# Mutating a nanobody against a RelE/ParE toxin

The target is a type II toxin-antitoxin system RelE/ParE family toxin from Euryarchaeota.

Target sequence: MSYRVKVHRRVEKFLKTIPKKEKERIKVLILSLENPYEVPHVRVKGEKGVYRARVGKYRILYSVFEEEGLVLVLKVDKRERVYG

Starting nanobody, numbered sequentially along the chain: EVQLVESGGGLVRAGGSLRLSCAASLRSPTLRPDVMGWFRQDPGKEREFVAAIDWSDGVTSYPDSVKGRFTISKDNARNAVYLQMNNLKPEDTAVYYCAVLVYIDESGTMELYWGQGTQVTVSS

Predicted starting complex, target first:
């Protein structure tokens, strides 16, 4: 069960701003998203077909479009730590 | 359009070596690799990450199961990657797939492409 994977340009822009080791780990996760349900993930509540995966301090948001056989990687951001 | 051509698979005895190759055919000058790598899969099992190399800075990544035995390298001029597999074990038996994340235009949008796979069989 394999999906086409597309990565939104904002993801590429964000990856340029983070350390090389963490960027590489995120890219490895993206390569794995051809099988999006085999990647450790949580479902985003209230959003059909939207999932979130985690790599260290970073969250990767992606949508799975079943009819199209497509995964769209929408955004990567860093978890905010308040008071820490 | 991107096509991946894999080669180098085959039958080898445990303890032996194989070298896999994967060349990306990029039909437009705006297409360029961002990261390339290898995955493997046995029938009925989940696909497993094996190795990746970042196209710009050459940073490599491996899981513990192959670290120290497998080495990924690249040839920028050929848009190709190679996987040197040493000290092969029966557990390394699988179909090995090449993958590439490719910039598809100047905006930074990328797409993932996969090869058809090459069989590696390691006999006891």
């Amino acid at each position: 069960m394999s999906y086409r994977v597309k990565v939104h340009r904002r993801v590429e822009k964000f990856l340029k701003t983070i350390p090389k080791k963490e960027k590489e780990r995120i890219k490895v996760l993206i390569l794995s998203l051809e099988n999006p349900y085999e990647v450790p993930h949580v479902r985003v509540k209230g959003e059909k077909g939207v999932y979130r995966a985690r790599v260290g301090k970073y969250r990767i948001l992606y949508s799975v479009f079943e009819e199209e056989g497509l995964v769209l990687v929408l955004k990567v951001d860093k978890r905010e730590r308040v008071y820490g | 359009e991107v096509q991946l051509v894999e080669s180098g698979g085959g039958l080898v005895r445990a303890g032996g070596s194989l070298r896999l190759s994967c060349a990306a055919s990029l039909r437009s000058p705006t297409l360029r690799p961002d990261v390339m790598g290898w995955f493997r899969q046995d029938p009925g099992k989940e696909r497993e990450f094996v190795a990746a190399i970042d196209w710009s800075d050459g940073v490599t990544s491996y899981p513990d199961s192959v670290k120290g035995r497998f080495t990924i390298s690249k040839d920028n001029a050929r848009n190709a990657v190679y996987l040197q597999m040493n000290n092969l074990k029966p557990e390394d038996t699988a179909v090995y797939y090449c993958a590439v994340l490719v910039y598809i235009d100047e905006s930074g949008t990328m797409e993932l492409y996969w090869g058809q796979g090459t069989q590696v069989t390691v006999s006891s």

Every structure and binding outcome here is a computational prediction, not a measurement.

## Design 1

Problem: After M110L in CDR3, is the binder predicted to attach better?

Solution: No, far less well. Met110 pairs its backbone with target Val7 and rests against Val7 and Glu12. With leucine, no reliable binding position emerges, leaving the cause unclear. The starting nanobody remains the baseline.

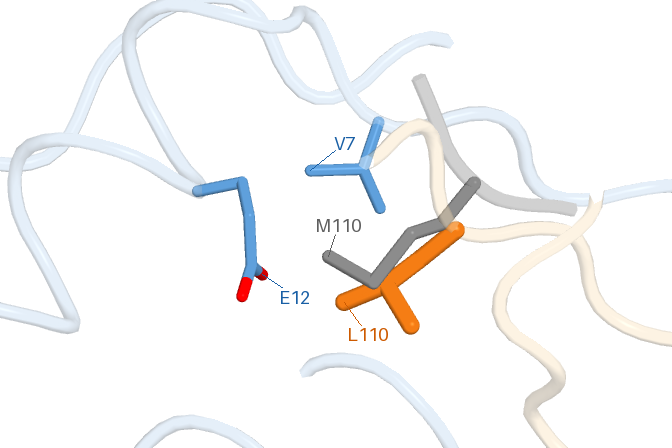
M110L beside target Val7 and Glu12, with the old side chain gray, the new one orange and target residues blue. Here and below, any dashes link polar atoms that lie close in one sampled model; a bond that most other predictions lack is treated as absent in the text.

## Design 2

Problem: Is L101Y in CDR3 expected to increase affinity?

Solution: No; a large decrease is expected. Leu101 lies against the target's hydrophobic Val7 and Ile30. Tyrosine may be too bulky or polar for this patch, and the mutant cannot be placed with confidence.

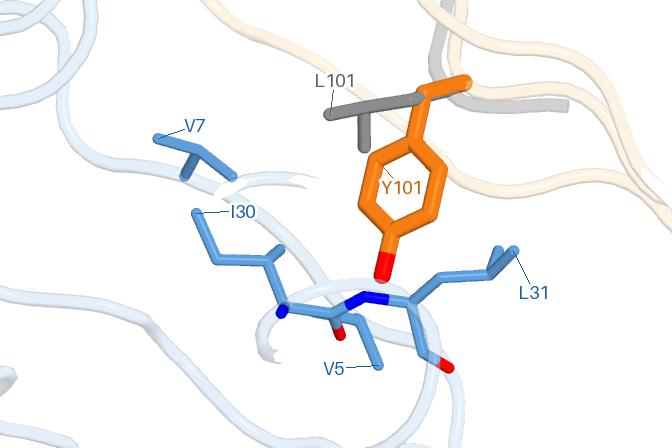
L101Y with target Val5, Val7, Ile30 and Leu31.

## Design 3

Problem: State whether L112M in CDR3 is favourable for predicted binding.

Solution: Strongly unfavourable. Leu112 makes a backbone hydrogen bond to target Val5 and touches Val5 and Leu31. The mutant has no dependable placement; perhaps the longer methionine crowds this backbone pairing.

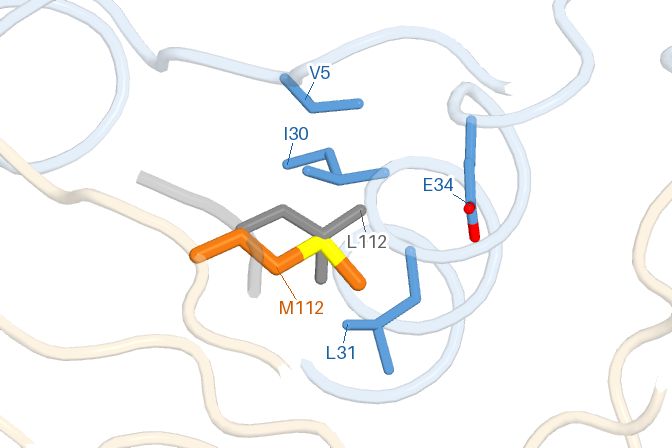
L112M with target Val5, Ile30, Leu31 and Glu34.

## Design 4

Problem: With D34N in CDR1 and M110L in CDR3, does the modelled binder attach better?

Solution: Yes, and this becomes the baseline. Asp34 forms a salt bridge with target Lys27, whereas Asn34 hydrogen-bonds to both Lys27 and Glu12. Leu110 keeps the backbone bond to target Val7 but loses Glu12, and binder Leu101 gains target Leu31.

Since M110L alone does badly, D34N appears to make the difference. A neutral amide may suit a site between opposite charges better than an acid does.

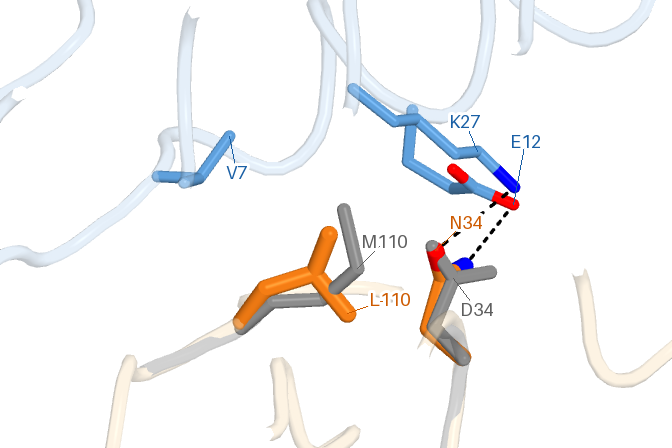
D34N and M110L with target Val7, Glu12 and Lys27.

## Design 5

Problem: Is V59T in CDR2 expected to increase affinity?

Solution: Yes, an increase is expected, and the mutation is kept. Val59 touches target Lys20 and Glu24; Thr59 retains only Glu24. Binder Asp54 gains a salt bridge to target Lys23, while binder Phe39 leaves target Ser32. Threonine keeps valine's branched shape but has a hydroxyl, which plausibly suits this charged stretch of helix.

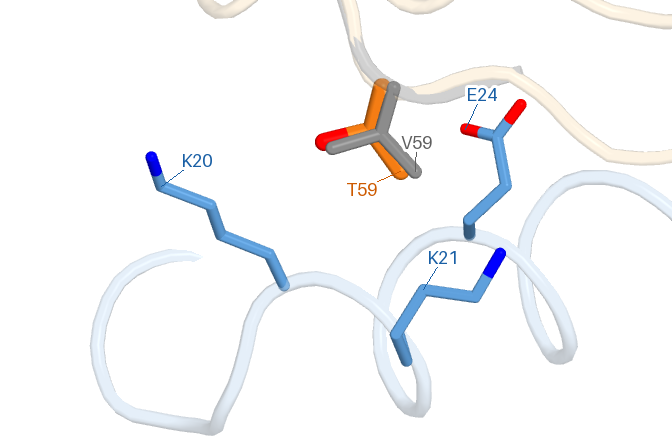
V59T with target Lys20, Lys21 and Glu24.

## Design 6

Problem: State whether L110Y in CDR3 is favourable for predicted binding.

Solution: Strongly unfavourable. Tyr110 preserves leucine's contacts with target Val7 and adds Glu12, and binder Gly108 gains a backbone bond to target Arg9. Binder Leu101 shifts from target Leu31 to Val7. These changes, mostly gains, do not explain the drop.

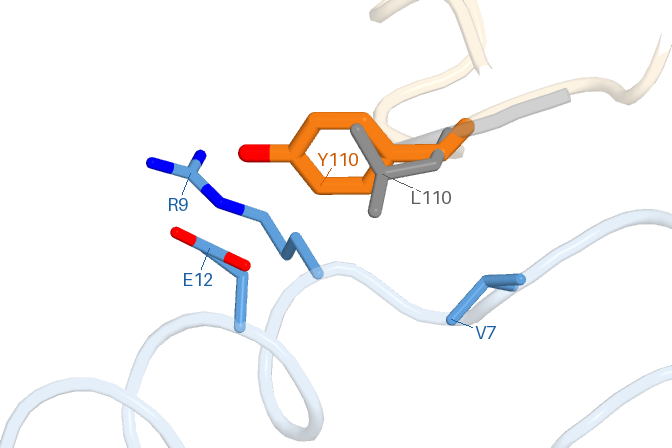
L110Y with target Val7, Arg9 and Glu12.

## Design 7

Problem: After S61R in CDR2 and T109G in CDR3, is the binder predicted to attach better?

Solution: No, less well. Ser61 touches target Glu24, whereas Arg61 lies against target Val28 and the like-charged Arg25. Binder position 109 only grazes target Val7 and Arg9 either way, and binder Asn34 loses its bond to target Glu12. Repulsion is a plausible cause, but glycine's flexibility could also contribute.

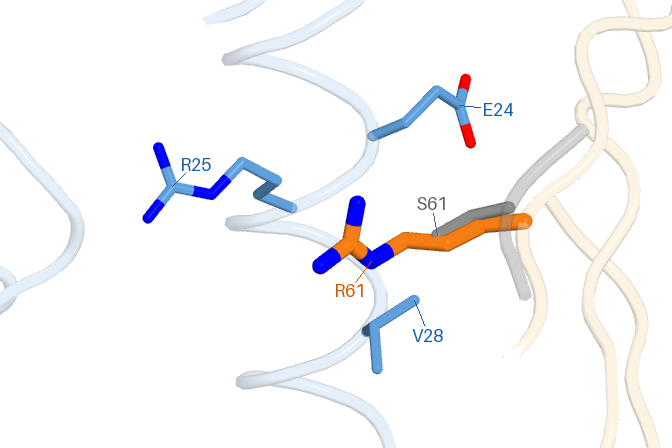
S61R with target Glu24, Arg25 and Val28.

## Design 8

Problem: Is L110F in CDR3 expected to increase affinity?

Solution: No; a large decrease is expected. Phe110 keeps the backbone bond to target Val7, but its packing moves from Val7 to Arg9 and Glu12. Binder Tyr103 switches its hydrogen bond from target Glu12 to Arg9, and binder Leu101 trades target Ile30 and Leu31 for Val7. Together with L110Y, this suggests that a ring here disturbs how CDR3 sits.

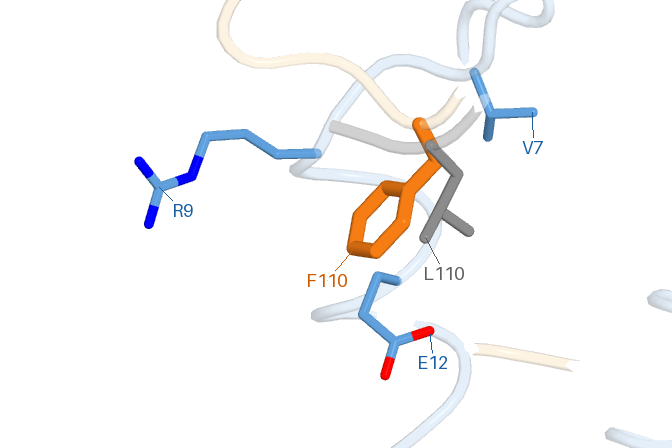
L110F with target Val7, Arg9 and Glu12.

## Design 9

Problem: State whether T59S in CDR2 is favourable for predicted binding.

Solution: Unfavourable. Ser59 keeps the contact with target Glu24 and even adds a hydrogen bond to it, but binder Ser61 loses touch with that glutamate. As threonine beats both valine and serine, its methyl and hydroxyl may both matter.

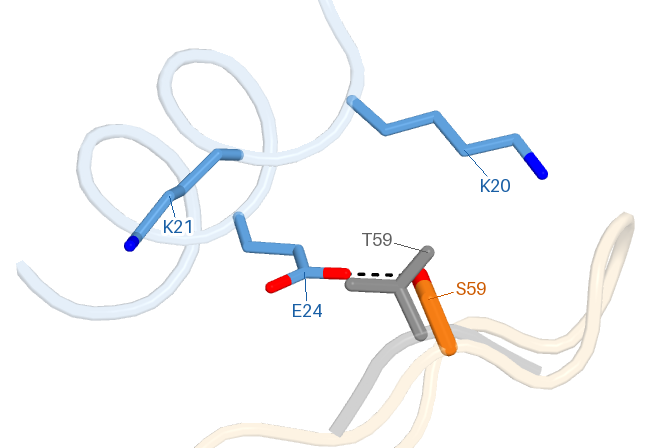
T59S with target Lys20, Lys21 and Glu24.

## Design 10

Problem: After Y103N in CDR3, does the modelled binder attach better?

Solution: No, it attaches less well. Tyr103 leans on target Glu12 and hydrogen-bonds to it, while Asn103, probably too short, makes no lasting contact. A salt bridge gained between binder Glu111 and target Lys6 apparently does not compensate.

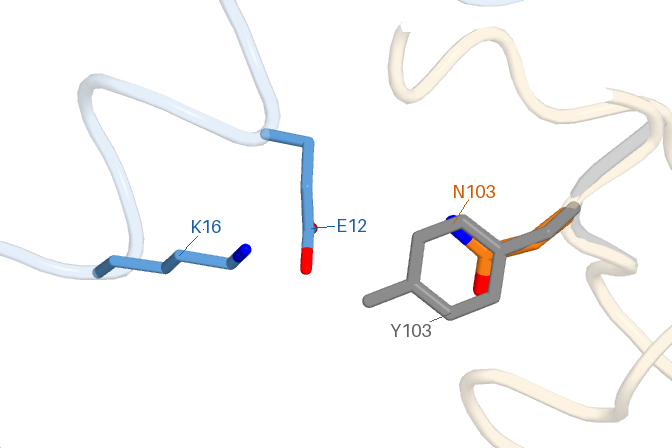
Y103N with target Glu12 and Lys16.

## Design 11

Problem: Are T59Q in CDR2 and G108A in CDR3 together expected to increase affinity?

Solution: No; a large decrease is expected. In the baseline, Thr59 meets target Glu24 and Gly108 skims target Val7, Arg9 and Glu12. The double mutant yields no trustworthy complex, and neither mutation can be singled out.

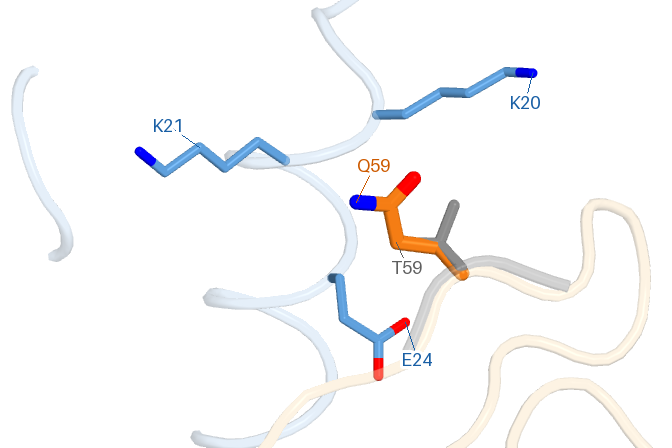
T59Q with target Lys20, Lys21 and Glu24.

## Design 12

Problem: State whether V35F in CDR1 is favourable for predicted binding.

Solution: Favourable, and it joins the baseline. Val35 reaches only target Lys27, but Phe35 spreads across Glu24, Lys27, Val28 and Leu31. Binder Leu110 also gains target Glu12. The ring probably fills spare room along the helix, covering hydrophobic residues and the carbon stems of charged ones.

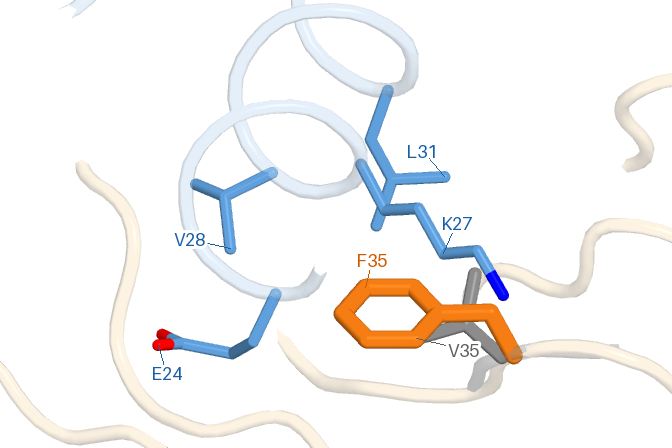
V35F with target Glu24, Lys27, Val28 and Leu31.

## Design 13

Problem: With D57F in CDR2 and L110I in CDR3, is the binder predicted to attach better?

Solution: No, far less well, and its placement becomes uncertain. Asp57 touches target Lys20 and forms a salt bridge with Lys23, which phenylalanine cannot do. Isoleucine branches next to the backbone that Leu110 pairs with target Val7. Either change could be responsible.

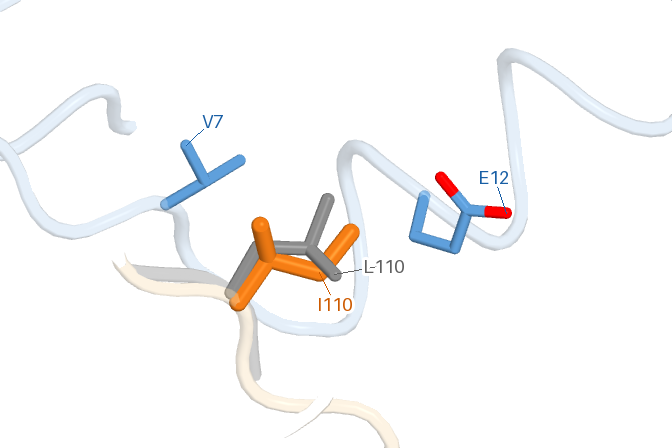
L110I with target Val7 and Glu12.

## Design 14

Problem: Are G108L and L110Q, both in CDR3, expected to increase affinity?

Solution: No; a large decrease is expected, with no convincing bound arrangement. Leucine adds bulk where Gly108 only brushes the target, and glutamine puts a polar group where Leu110 meets target Val7 and Glu12. Their effects cannot be separated.

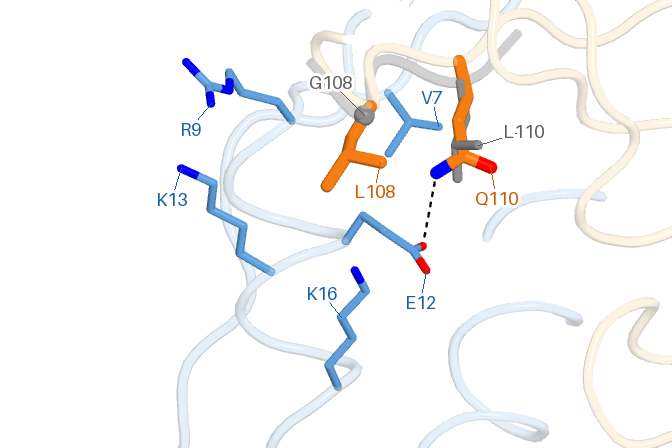
G108L and L110Q with target Val7, Arg9, Glu12, Lys13 and Lys16.

## Design 15

Problem: State whether L112A in CDR3 is favourable for predicted binding.

Solution: Favourable, so it is carried forward. Ala112 gives up leucine's packing against target Val5 and Leu31 but keeps the backbone bond to Val5. Binder Phe39, Ala99 and Leu101 gain contacts with target Val28, Leu31 and Lys27, respectively. A smaller side chain may let them settle onto the helix, which also fits the poor result with methionine.

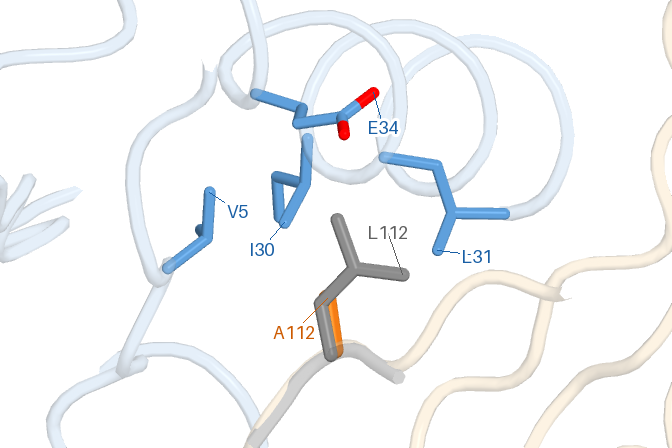
L112A with target Val5, Ile30, Leu31 and Glu34.

## Design 16

Problem: After L110M in CDR3, does the modelled binder attach better?

Solution: No, about as before, so the baseline keeps Leu110. Methionine makes the same contacts with target Val7 and Glu12. Binder Ser61 gains a hydrogen bond to target Glu24, while binder Asn34 loses one to target Glu12. The contrast with Design 1 suggests that the choice between these side chains depends on the rest of the interface.

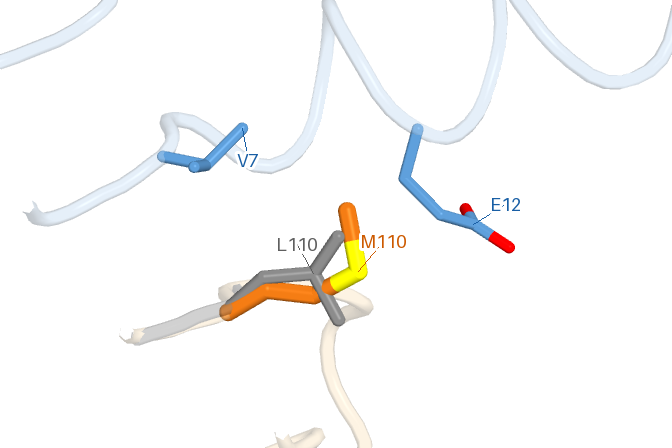
L110M with target Val7 and Glu12.

## Design 17

Problem: Are L101Y and A112Y, both in CDR3, expected to increase affinity?

Solution: No; a large decrease is expected. Leu101 nestles against target Lys27, Ile30 and Leu31, and binder Ala112 pairs with target Val5. With two tyrosines, no reliable complex is found. Crowding would fit the earlier results at both positions, though each mutation's share is unknown.

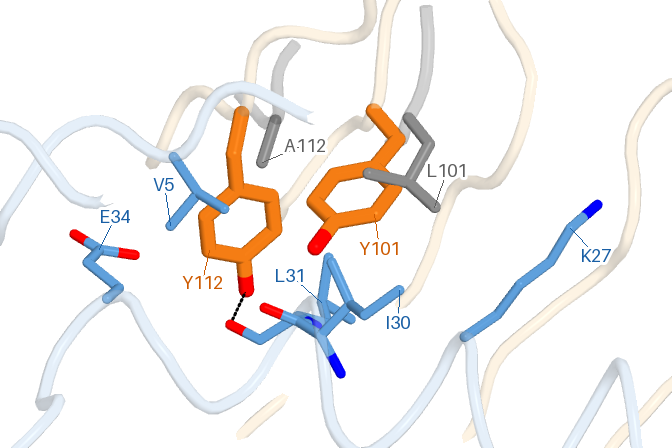
L101Y and A112Y with target Val5, Lys27, Ile30, Leu31 and Glu34.

## The best design

Design 15, carrying D34N, V35F, V59T, M110L and L112A, is the best overall. It is predicted to bind far better than the starting nanobody, with a confidently modelled interface.

Final sequence: EVQLVESGGGLVRAGGSLRLSCAASLRSPTLRPNFMGWFRQDPGKEREFVAAIDWSDGTTSYPDSVKGRFTISKDNARNAVYLQMNNLKPEDTAVYYCAVLVYIDESGTLEAYWGQGTQVTVSS

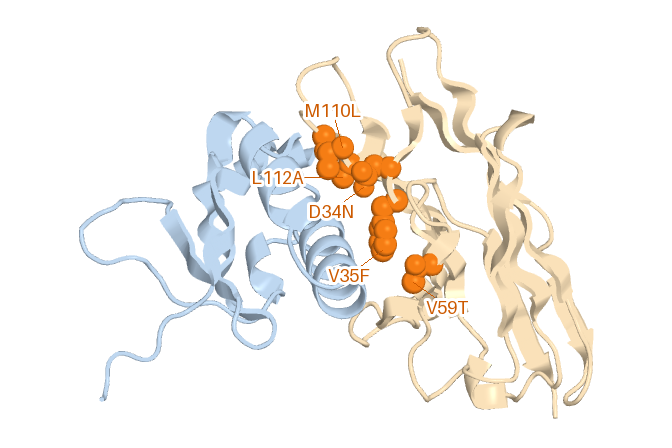
The final complex, with the target pale blue, the binder pale orange and the side chains that differ from the start as orange spheres.

## What this target wants

Along the target's strand, the predictions favour backbone pairing of binder positions 110 and 112 with target Val7 and Val5. Position 112 does best with a small alanine, and 110 accepts leucine or methionine once the other mutations are present. Nearby, binder Tyr103 supplies the reach to hydrogen-bond with target Glu12.

On the helix face from target Lys27 to Leu31, they favour hydrophobic cover from an aromatic ring at binder position 35 and leucine at 101, supported by framework Phe39, Phe49 and Trp114. The charged rim suits polar binder residues: asparagine at 34, threonine at 59, Asp54 and Asp57 facing target lysines, and Arg47 facing target Glu34.

The predictions argue against rings at binder position 110, tyrosine at 101, methionine at 112, and shortening 59 to serine or 103 to asparagine. Arginine at 61, phenylalanine at 57 and replacements for Gly108 are also suspect, although they appear only in double mutants. Extra contacts alone do not ensure better predicted binding; how the neighbouring residues settle seems to matter too.